Q: How does a nanobody grip a surface where acidic side chains sit among greasy ones, so that covering the hydrocarbon risks burying an unpartnered charge? The site is a largely helical face of the PqqA binding protein from Alphaproteobacteria.

Target: MNTAAAPAARRRMRVSEASVPTLARGAKLRFDETRQRWVLLVPERVMAPDEIAVEILQLCDGKRTVADVIDLLVEKYTAPREEIGADVIAMLQDLAESGFLVEAKS

Starting nanobody: QLQLVESGGGLVQAGGSLRLSCTASGSSYNAGWFRQGPGKEREFVAYISRSGALLYYADSVKGRFTISRDNAKNTLYLQMNSLKSEDTAVYYCAAGRVPLLRYAVWGKGTRVTVSS

The two are predicted to dock like this:
């Protein structure tokens, strides 16, 4: 069942290979020196992204397209590009639905 | 409701091998293995994306452990080679959405004991 939850605050990006993703204002990826791990700082909480999410988010600089991100990962992983791309888009779409990822301007 | 059941744990001599399995009641999830040694906090071991295309390992197990999955069987595997005493732990599988794997559904664990 597809039910909308919050009409006024919802400004989600529809992620495709042409998208140019960046973290939303108020979301910041930061290295925690004490615990030696990356954290995602968002309003009201701190999230602990998994290792793949960190790798992908570090590539989302507001200048690279999703296609660029996928191509870089293809150089590192041996799986077919289609499978890598599906995983990347699903992850980025989930973050966009949560309000932490937006389309970069220009 | 997604349920995960680990199996394959047991007693093995150092230098030996063991294969863990985790069977899920559903599909379409990112997954990983975690472990908790005696008196220690639960720690990350390995991660595999929904399709199996993206893999990640803790430094302590790189080159010795291999994560894989068979999505037709809803089963996640951890092949553990060159086992050491410090690998002794209860091993848990977990499944969920990226990046919120820490909110994932967890199995009950399977115990691995590595004897010298």
């Amino acid at each position: 069942m597809n039910t909308a939850a919050a009409p006024a605050a919802r400004r989600r990006m529809r992620v495709s290979e042409a998208s140019v993703p960046t973290l939303a204002r108020g979301a910041k990826l930061r290295f925690d020196e004490t615990r030696q791990r990356w954290v995602l700082l968002v309003p009201e909480r701190v999230m602990a992204p998994d290792e793949i999410a960190v790798e992908i988010l570090q590539l989302c600089d507001g200048k690279r397209t999703v296609a660029d991100v996928i191509d870089l990962l293809v150089e590192k992983y041996t799986a077919p590009r289609e499978e890598i791309g599906a995983d990347v888009i699903a992850m980025l779409q989930d973050l966009a639905e949560s309000g932490f990822l937006v389309e970069a301007k220009s | 409701q997604l349920q995960l059941v680990e199996s394959g744990g047991g007693l093995v001599q150092a230098g030996g091998s063991l294969r863990l399995s985790c069977t899920a009641s559903g599909s379409s999830y990112n997954a990983g293995w975690f472990r908790q040694g005696p008196g220690k906090e639960r720690e990350f071991v390995a991660y595999i994306s929904r399709s199996g295309a993206l893999l990640y390992y803790a430094d302590s197990v790189k080159g010795r452990f291999t994560i894989s999955r068979d999505n037709a069987k809803n089963t996640l595997y951890l092949q553990m080679n060159s086992l050491k005493s410090e690998d002794t732990a209860v091993y848990y599988c977990a499944a969920g959405r990226v990046p919120l794997l820490r909110y994932a559904v967890w199995g009950k664990g399977t115990r691995v004991t590595v004897s010298s």

A: At the start, binder Ser49 and Ser51, in CDR2, hydrogen-bond to target Asp87, while binder residues 98 to 100, in CDR3, meet target Met91, Leu95 and Met47. Numbering is sequential along each chain, not an antibody scheme. All structures and outcomes here are computed predictions, not measurements.

Q: What comes of valine in place of Ala53 and proline in place of Leu100?

A: The pair is predicted to be deleterious. Alanine rests against target Glu83 and Ile84, and leucine against target Met47. The variant cannot be placed reliably, so crowding by valine or a backbone constrained by proline is conjecture.

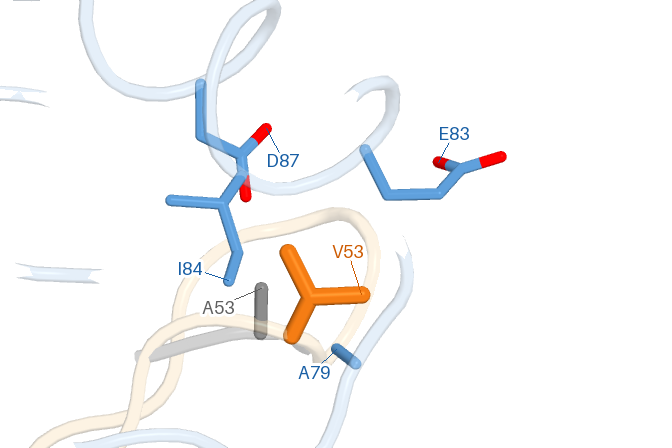
Valine (orange) in place of Ala53 (gray), with target Glu83, Ile84 and Asp87 in blue. In every panel, a dashed line is a polar contact in that particular model; the text goes by what most predictions agree on, which may be fewer bonds.

Q: And histidine in place of Ser49, with asparagine in place of Ala53?

A: This too is predicted to be deleterious, leaving the start as the incumbent. The small originals fit against target Asp87, Glu83 and Ile84. Larger residues may lack room, though no dependable pose confirms it.

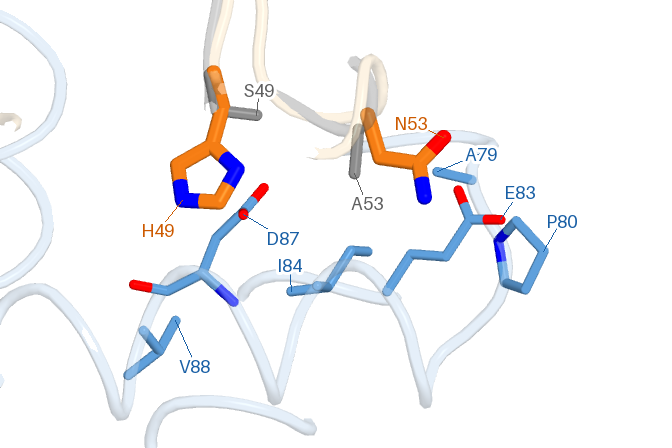
Histidine 49 and asparagine 53, overlaid on the earlier pose by target Glu83, Ile84 and Asp87.

Q: What about phenylalanine in place of Leu54 and serine in place of Pro99?

A: This step is predicted to be beneficial and gives a new incumbent. Phenylalanine keeps leucine's contacts with target Ile52, Tyr77 and Ile84 and adds Asp87. Serine only grazes target Leu95, where proline packs. The ring plausibly fills the hydrophobic patch better, but neither change is isolated.

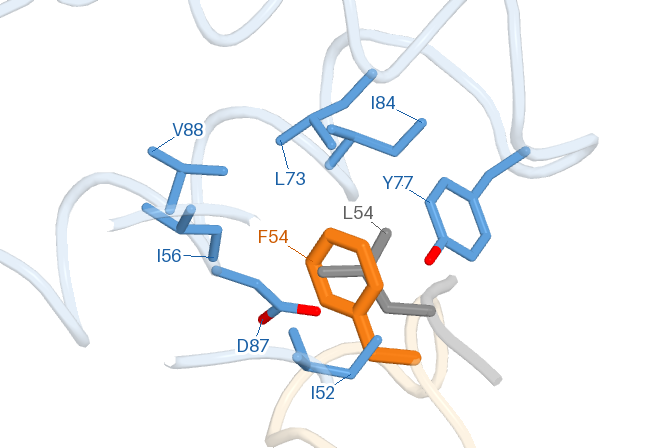
Phenylalanine in place of Leu54, among target Ile52, Tyr77, Ile84 and Asp87.

Q: How about histidine in place of Ser49 and glutamine in place of Arg50?

A: Together they are predicted to be strongly deleterious. Serine hydrogen-bonds to target Asp87, and arginine brushes target Asp87 and Ala90. The variant's placement is uncertain; losing a compact donor and a positive charge beside an acid may be the cost.

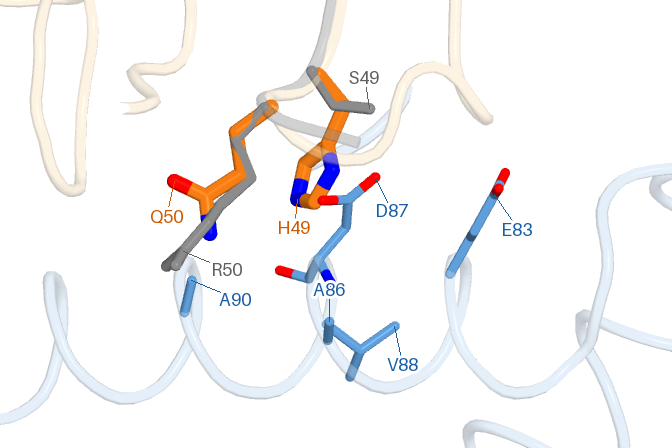
Histidine 49 and glutamine 50, overlaid on the earlier pose by target Asp87 and Ala90.

Q: Lysine in place of Ser49, with tryptophan in place of Phe54?

A: The prediction is strongly deleterious, with no trustworthy pose. Lysine's charge could complement target Asp87, but it may be too long for serine's space, and tryptophan may overfill phenylalanine's patch.

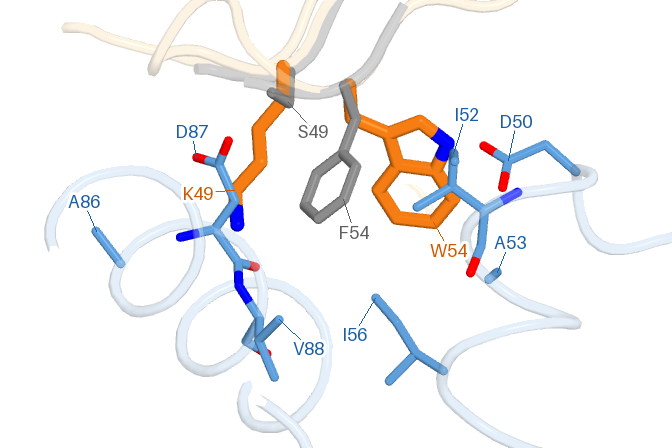
Lysine 49 and tryptophan 54, overlaid on the earlier pose by target Ile52 and Asp87.

Q: What of leucine in place of Phe54 and tryptophan in place of Leu101?

A: That is predicted to be deleterious. It removes the ring from target Ile52, Tyr77 and Ile84 and adds bulk where Leu101 skims target Ala48. Without a settled pose, the cause stays open.

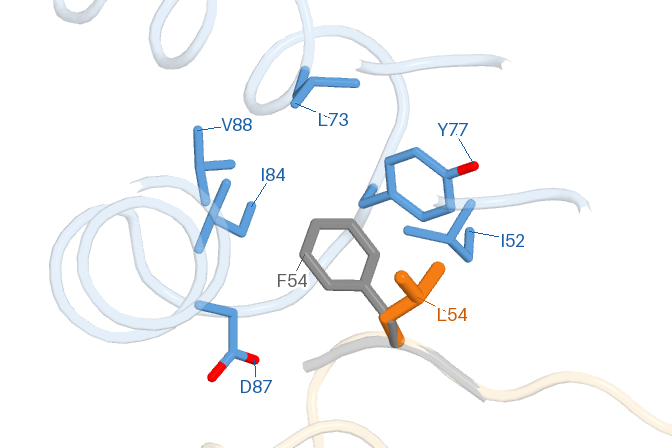
Leucine in place of Phe54, overlaid on the earlier pose by target Ile52, Tyr77 and Ile84.

Q: And histidine in place of Tyr47, with valine in place of Leu101?

A: These are predicted to be neutral and are not kept. Before and after, position 47 only brushes target Asp50, and 101 target Ala48, which suggests little is at stake.

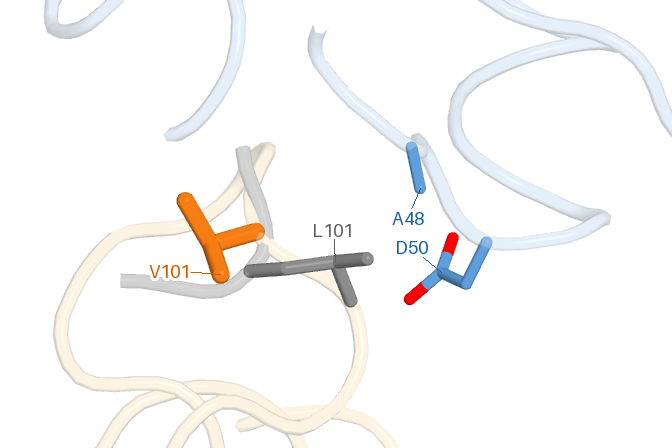
Valine in place of Leu101, near target Ala48 and Asp50.

Q: What follows from alanine in place of Ser51 and methionine in place of Ser99?

A: The step is predicted to be strongly beneficial, and both changes carry forward. Alanine gives up serine's side-chain hydrogen bonds to target Glu83 and Asp87 but keeps its backbone bond to Asp87, which the backbones of binder Arg50 and Gly52 now join. Methionine replaces a glancing contact with packing against target Leu40, Met47 and Pro49. A better cradled carboxylate, more buried hydrocarbon, or both could explain the gain.

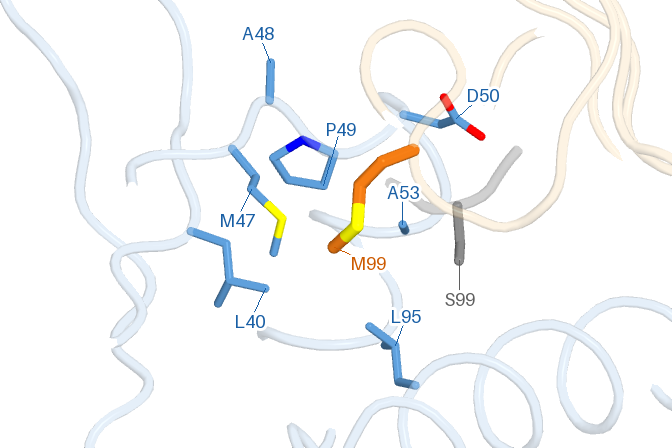
Methionine in place of Ser99, with target Leu40, Met47 and Pro49.

Q: Phenylalanine in place of Asn30, in CDR1, and tyrosine in place of Phe54?

A: They are predicted to be strongly deleterious, with no reliable pose. Asn30 is peripheral, whereas Phe54 nestles among target Ile52, Leu73, Tyr77, Ile84 and Val88. Burying a hydroxyl there could be costly, though the ring at 30 may also interfere.

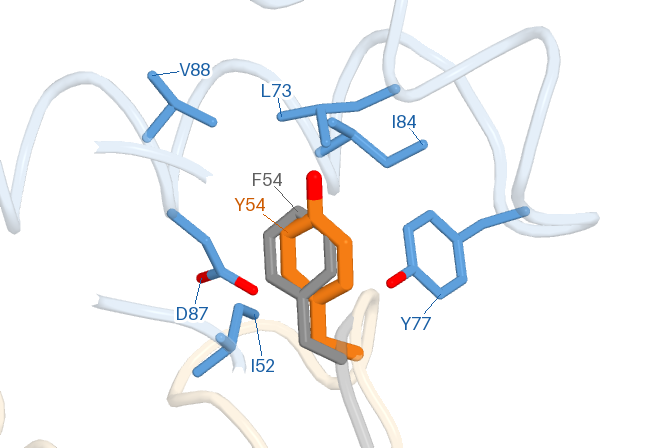
Tyrosine in place of Phe54, among target Ile52, Leu73, Tyr77 and Val88.

Q: What about histidine in place of Tyr56 and phenylalanine in place of Met99?

A: The net effect is predicted to be neutral, so the incumbent stands. Histidine loses tyrosine's packing against target Glu51 and Ile52 and its hydrogen bonds to Glu55 and Tyr77. Phenylalanine keeps target Met47 and shifts toward Met91, Asp94 and Leu95, while binder Leu101 gains a backbone bond to target Ala48. Gains and losses may cancel.

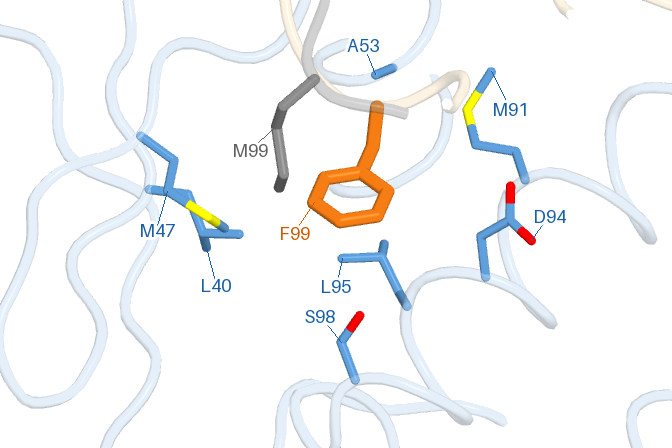
Phenylalanine in place of Met99, with target Met47, Met91 and Leu95.

Q: And isoleucine in place of Leu100, with aspartate in place of Leu101?

A: Also predicted to be neutral, these are left behind. Position 100 loses its backbone bond to target Asp50 and merely grazes target Met47. Aspartate, replacing a marginal leucine, has no lasting contact, so its charge probably stays in water.

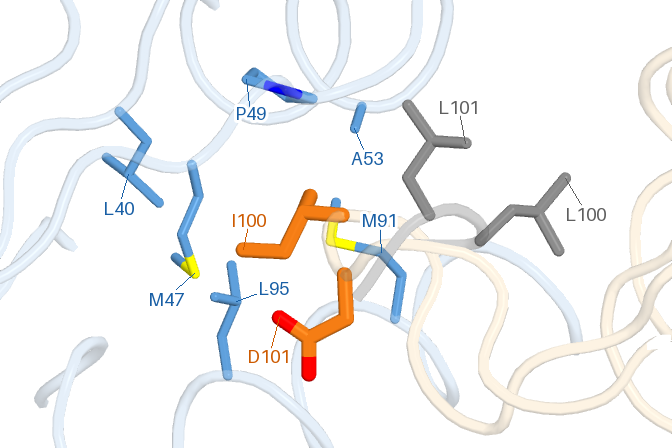
Isoleucine 100 and aspartate 101, with the old binder overlaid on the new pose by target Met47 and Pro49.

Q: How do leucine in place of Ala51 and phenylalanine in place of Tyr56 fare?

A: They are predicted to be neutral, and the incumbent holds. Leucine packs against target Ala86 and Asp87 instead of Glu83, keeping its backbone bond, though binder Gly52 loses its own. Phenylalanine retains packing with target Glu51 and Ile52, hinting that tyrosine's hydroxyl is dispensable.

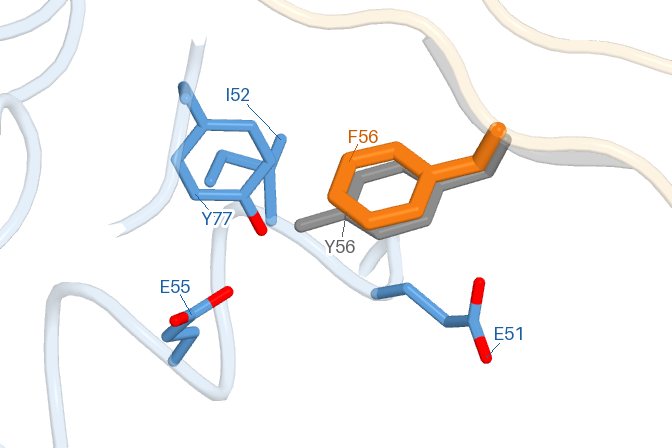
Phenylalanine in place of Tyr56, beside target Glu51, Ile52, Glu55 and Tyr77.

Q: Lysine in place of Ser49, with asparagine in place of Ala53?

A: This combination is predicted to be strongly deleterious. Both originals hydrogen-bond to target Asp87, alanine through its backbone. No credible pose emerges, but longer side chains might pry this snug loop away.

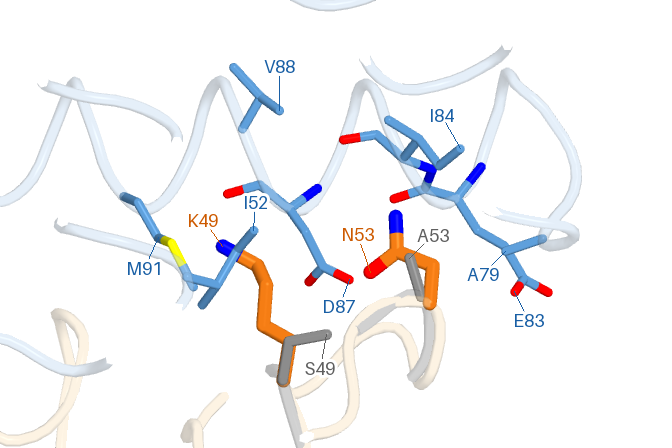
Lysine 49 and asparagine 53, overlaid on the earlier pose by target Glu83, Ile84 and Asp87.

Q: What of threonine in place of Val98 and asparagine in place of Leu100?

A: The pair is predicted to be beneficial and joins the incumbent. Threonine gives up valine's backbone bond to target Asp50 and its packing against Met91, Asp94 and Leu95. Asparagine trades leucine's backbone bond to target Asp50 for packing against target Ala48 and a hydrogen bond to its backbone. That bond may help, but with so much lost, the contacts do not fully explain the gain.

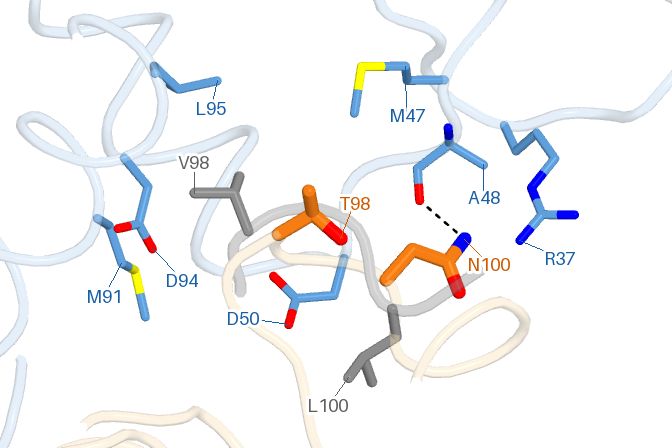
Threonine 98 and asparagine 100, with target Ala48, Asp50 and Met91.

Q: And threonine in place of Asn30, with proline in place of Ala104?

A: These are predicted to be strongly deleterious. Neither position holds the target before or after, yet binder Asn100 loses its bond to target Ala48, against which binder Leu101 now packs. Proline may distort the base of CDR3, though the contacts hardly explain so large a drop.

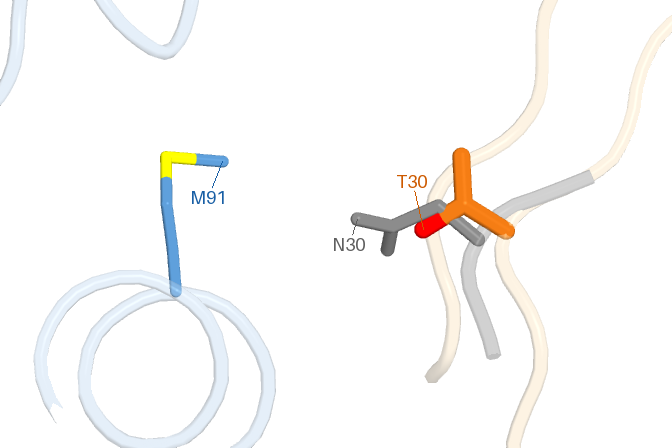
Threonine in place of Asn30, with target Met91.

Q: Glycine in place of Ser28, and phenylalanine in place of Tyr103?

A: The prediction is deleterious. Old and new residues alike lack steady target contact, but binder Tyr56 loses its packing with target Glu51, and binder Asn100 its bond to target Ala48. An indirect effect on loop shape is possible.

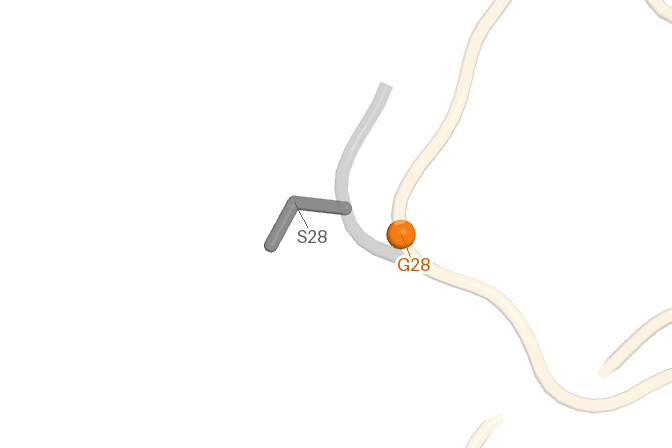
Glycine in place of Ser28, with no target residue close enough to draw.

Q: What about asparagine in place of Arg97 and tyrosine in place of Arg102?

A: This step is predicted to be deleterious, so the incumbent stays. Asparagine forfeits Arg97's salt bridge with target Asp94, while position 102 has no steady contact either way. Binder Asn100 again loses its bond, and new packing by binder Thr98 and Leu101 apparently fails to compensate. Removing positive charge near an acidic face may contribute.

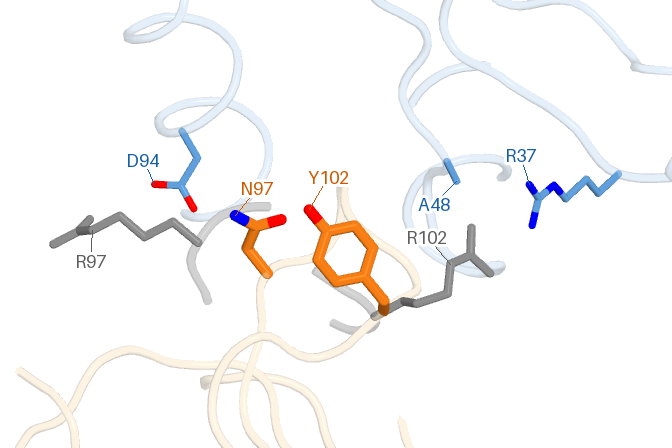
Asparagine 97 and tyrosine 102, with target Arg37, Ala48 and Asp94.

Q: Which design comes out best?

A: The one carrying Ala51, Phe54, Thr98, Met99 and Asn100. It is predicted to be far better than the start, with moderate confidence in its interface.

Its sequence: QLQLVESGGGLVQAGGSLRLSCTASGSSYNAGWFRQGPGKEREFVAYISRAGAFLYYADSVKGRFTISRDNAKNTLYLQMNSLKSEDTAVYYCAAGRTMNLRYAVWGKGTRVTVSS

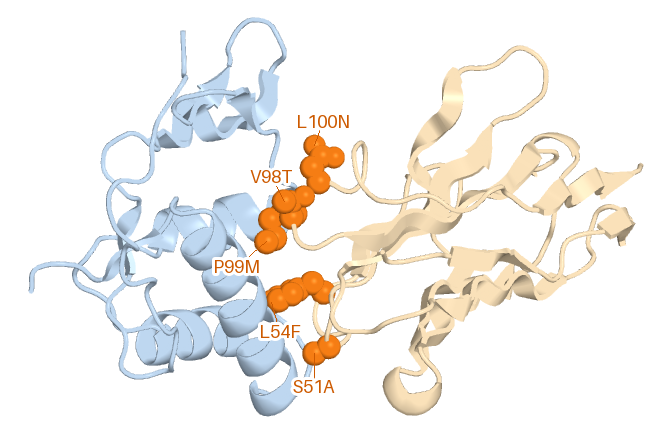
The final complex, target pale blue and binder pale orange, with side chains that differ from the start as orange spheres.

Q: So what does this target want from a binder?

A: The predictions favor a CDR2 that surrounds target Asp87 with hydrogen bonds, from Ser49 and the backbone of residues 50 to 53, while Phe54 fills the neighboring hydrophobic patch. They also favor binder Arg50 and Arg97 pairing with target Asp94, a sizable hydrophobic residue at 99, and Asn100 reaching the backbone of target Ala48. Binder positions 51, 56 and 101 tolerate some variation.

They disfavor larger residues at 49 and 53, tyrosine or tryptophan at 54, proline at 100 or 104, and losing the CDR3 arginines. Because the changes come in pairs, each preference for a single residue remains an inference.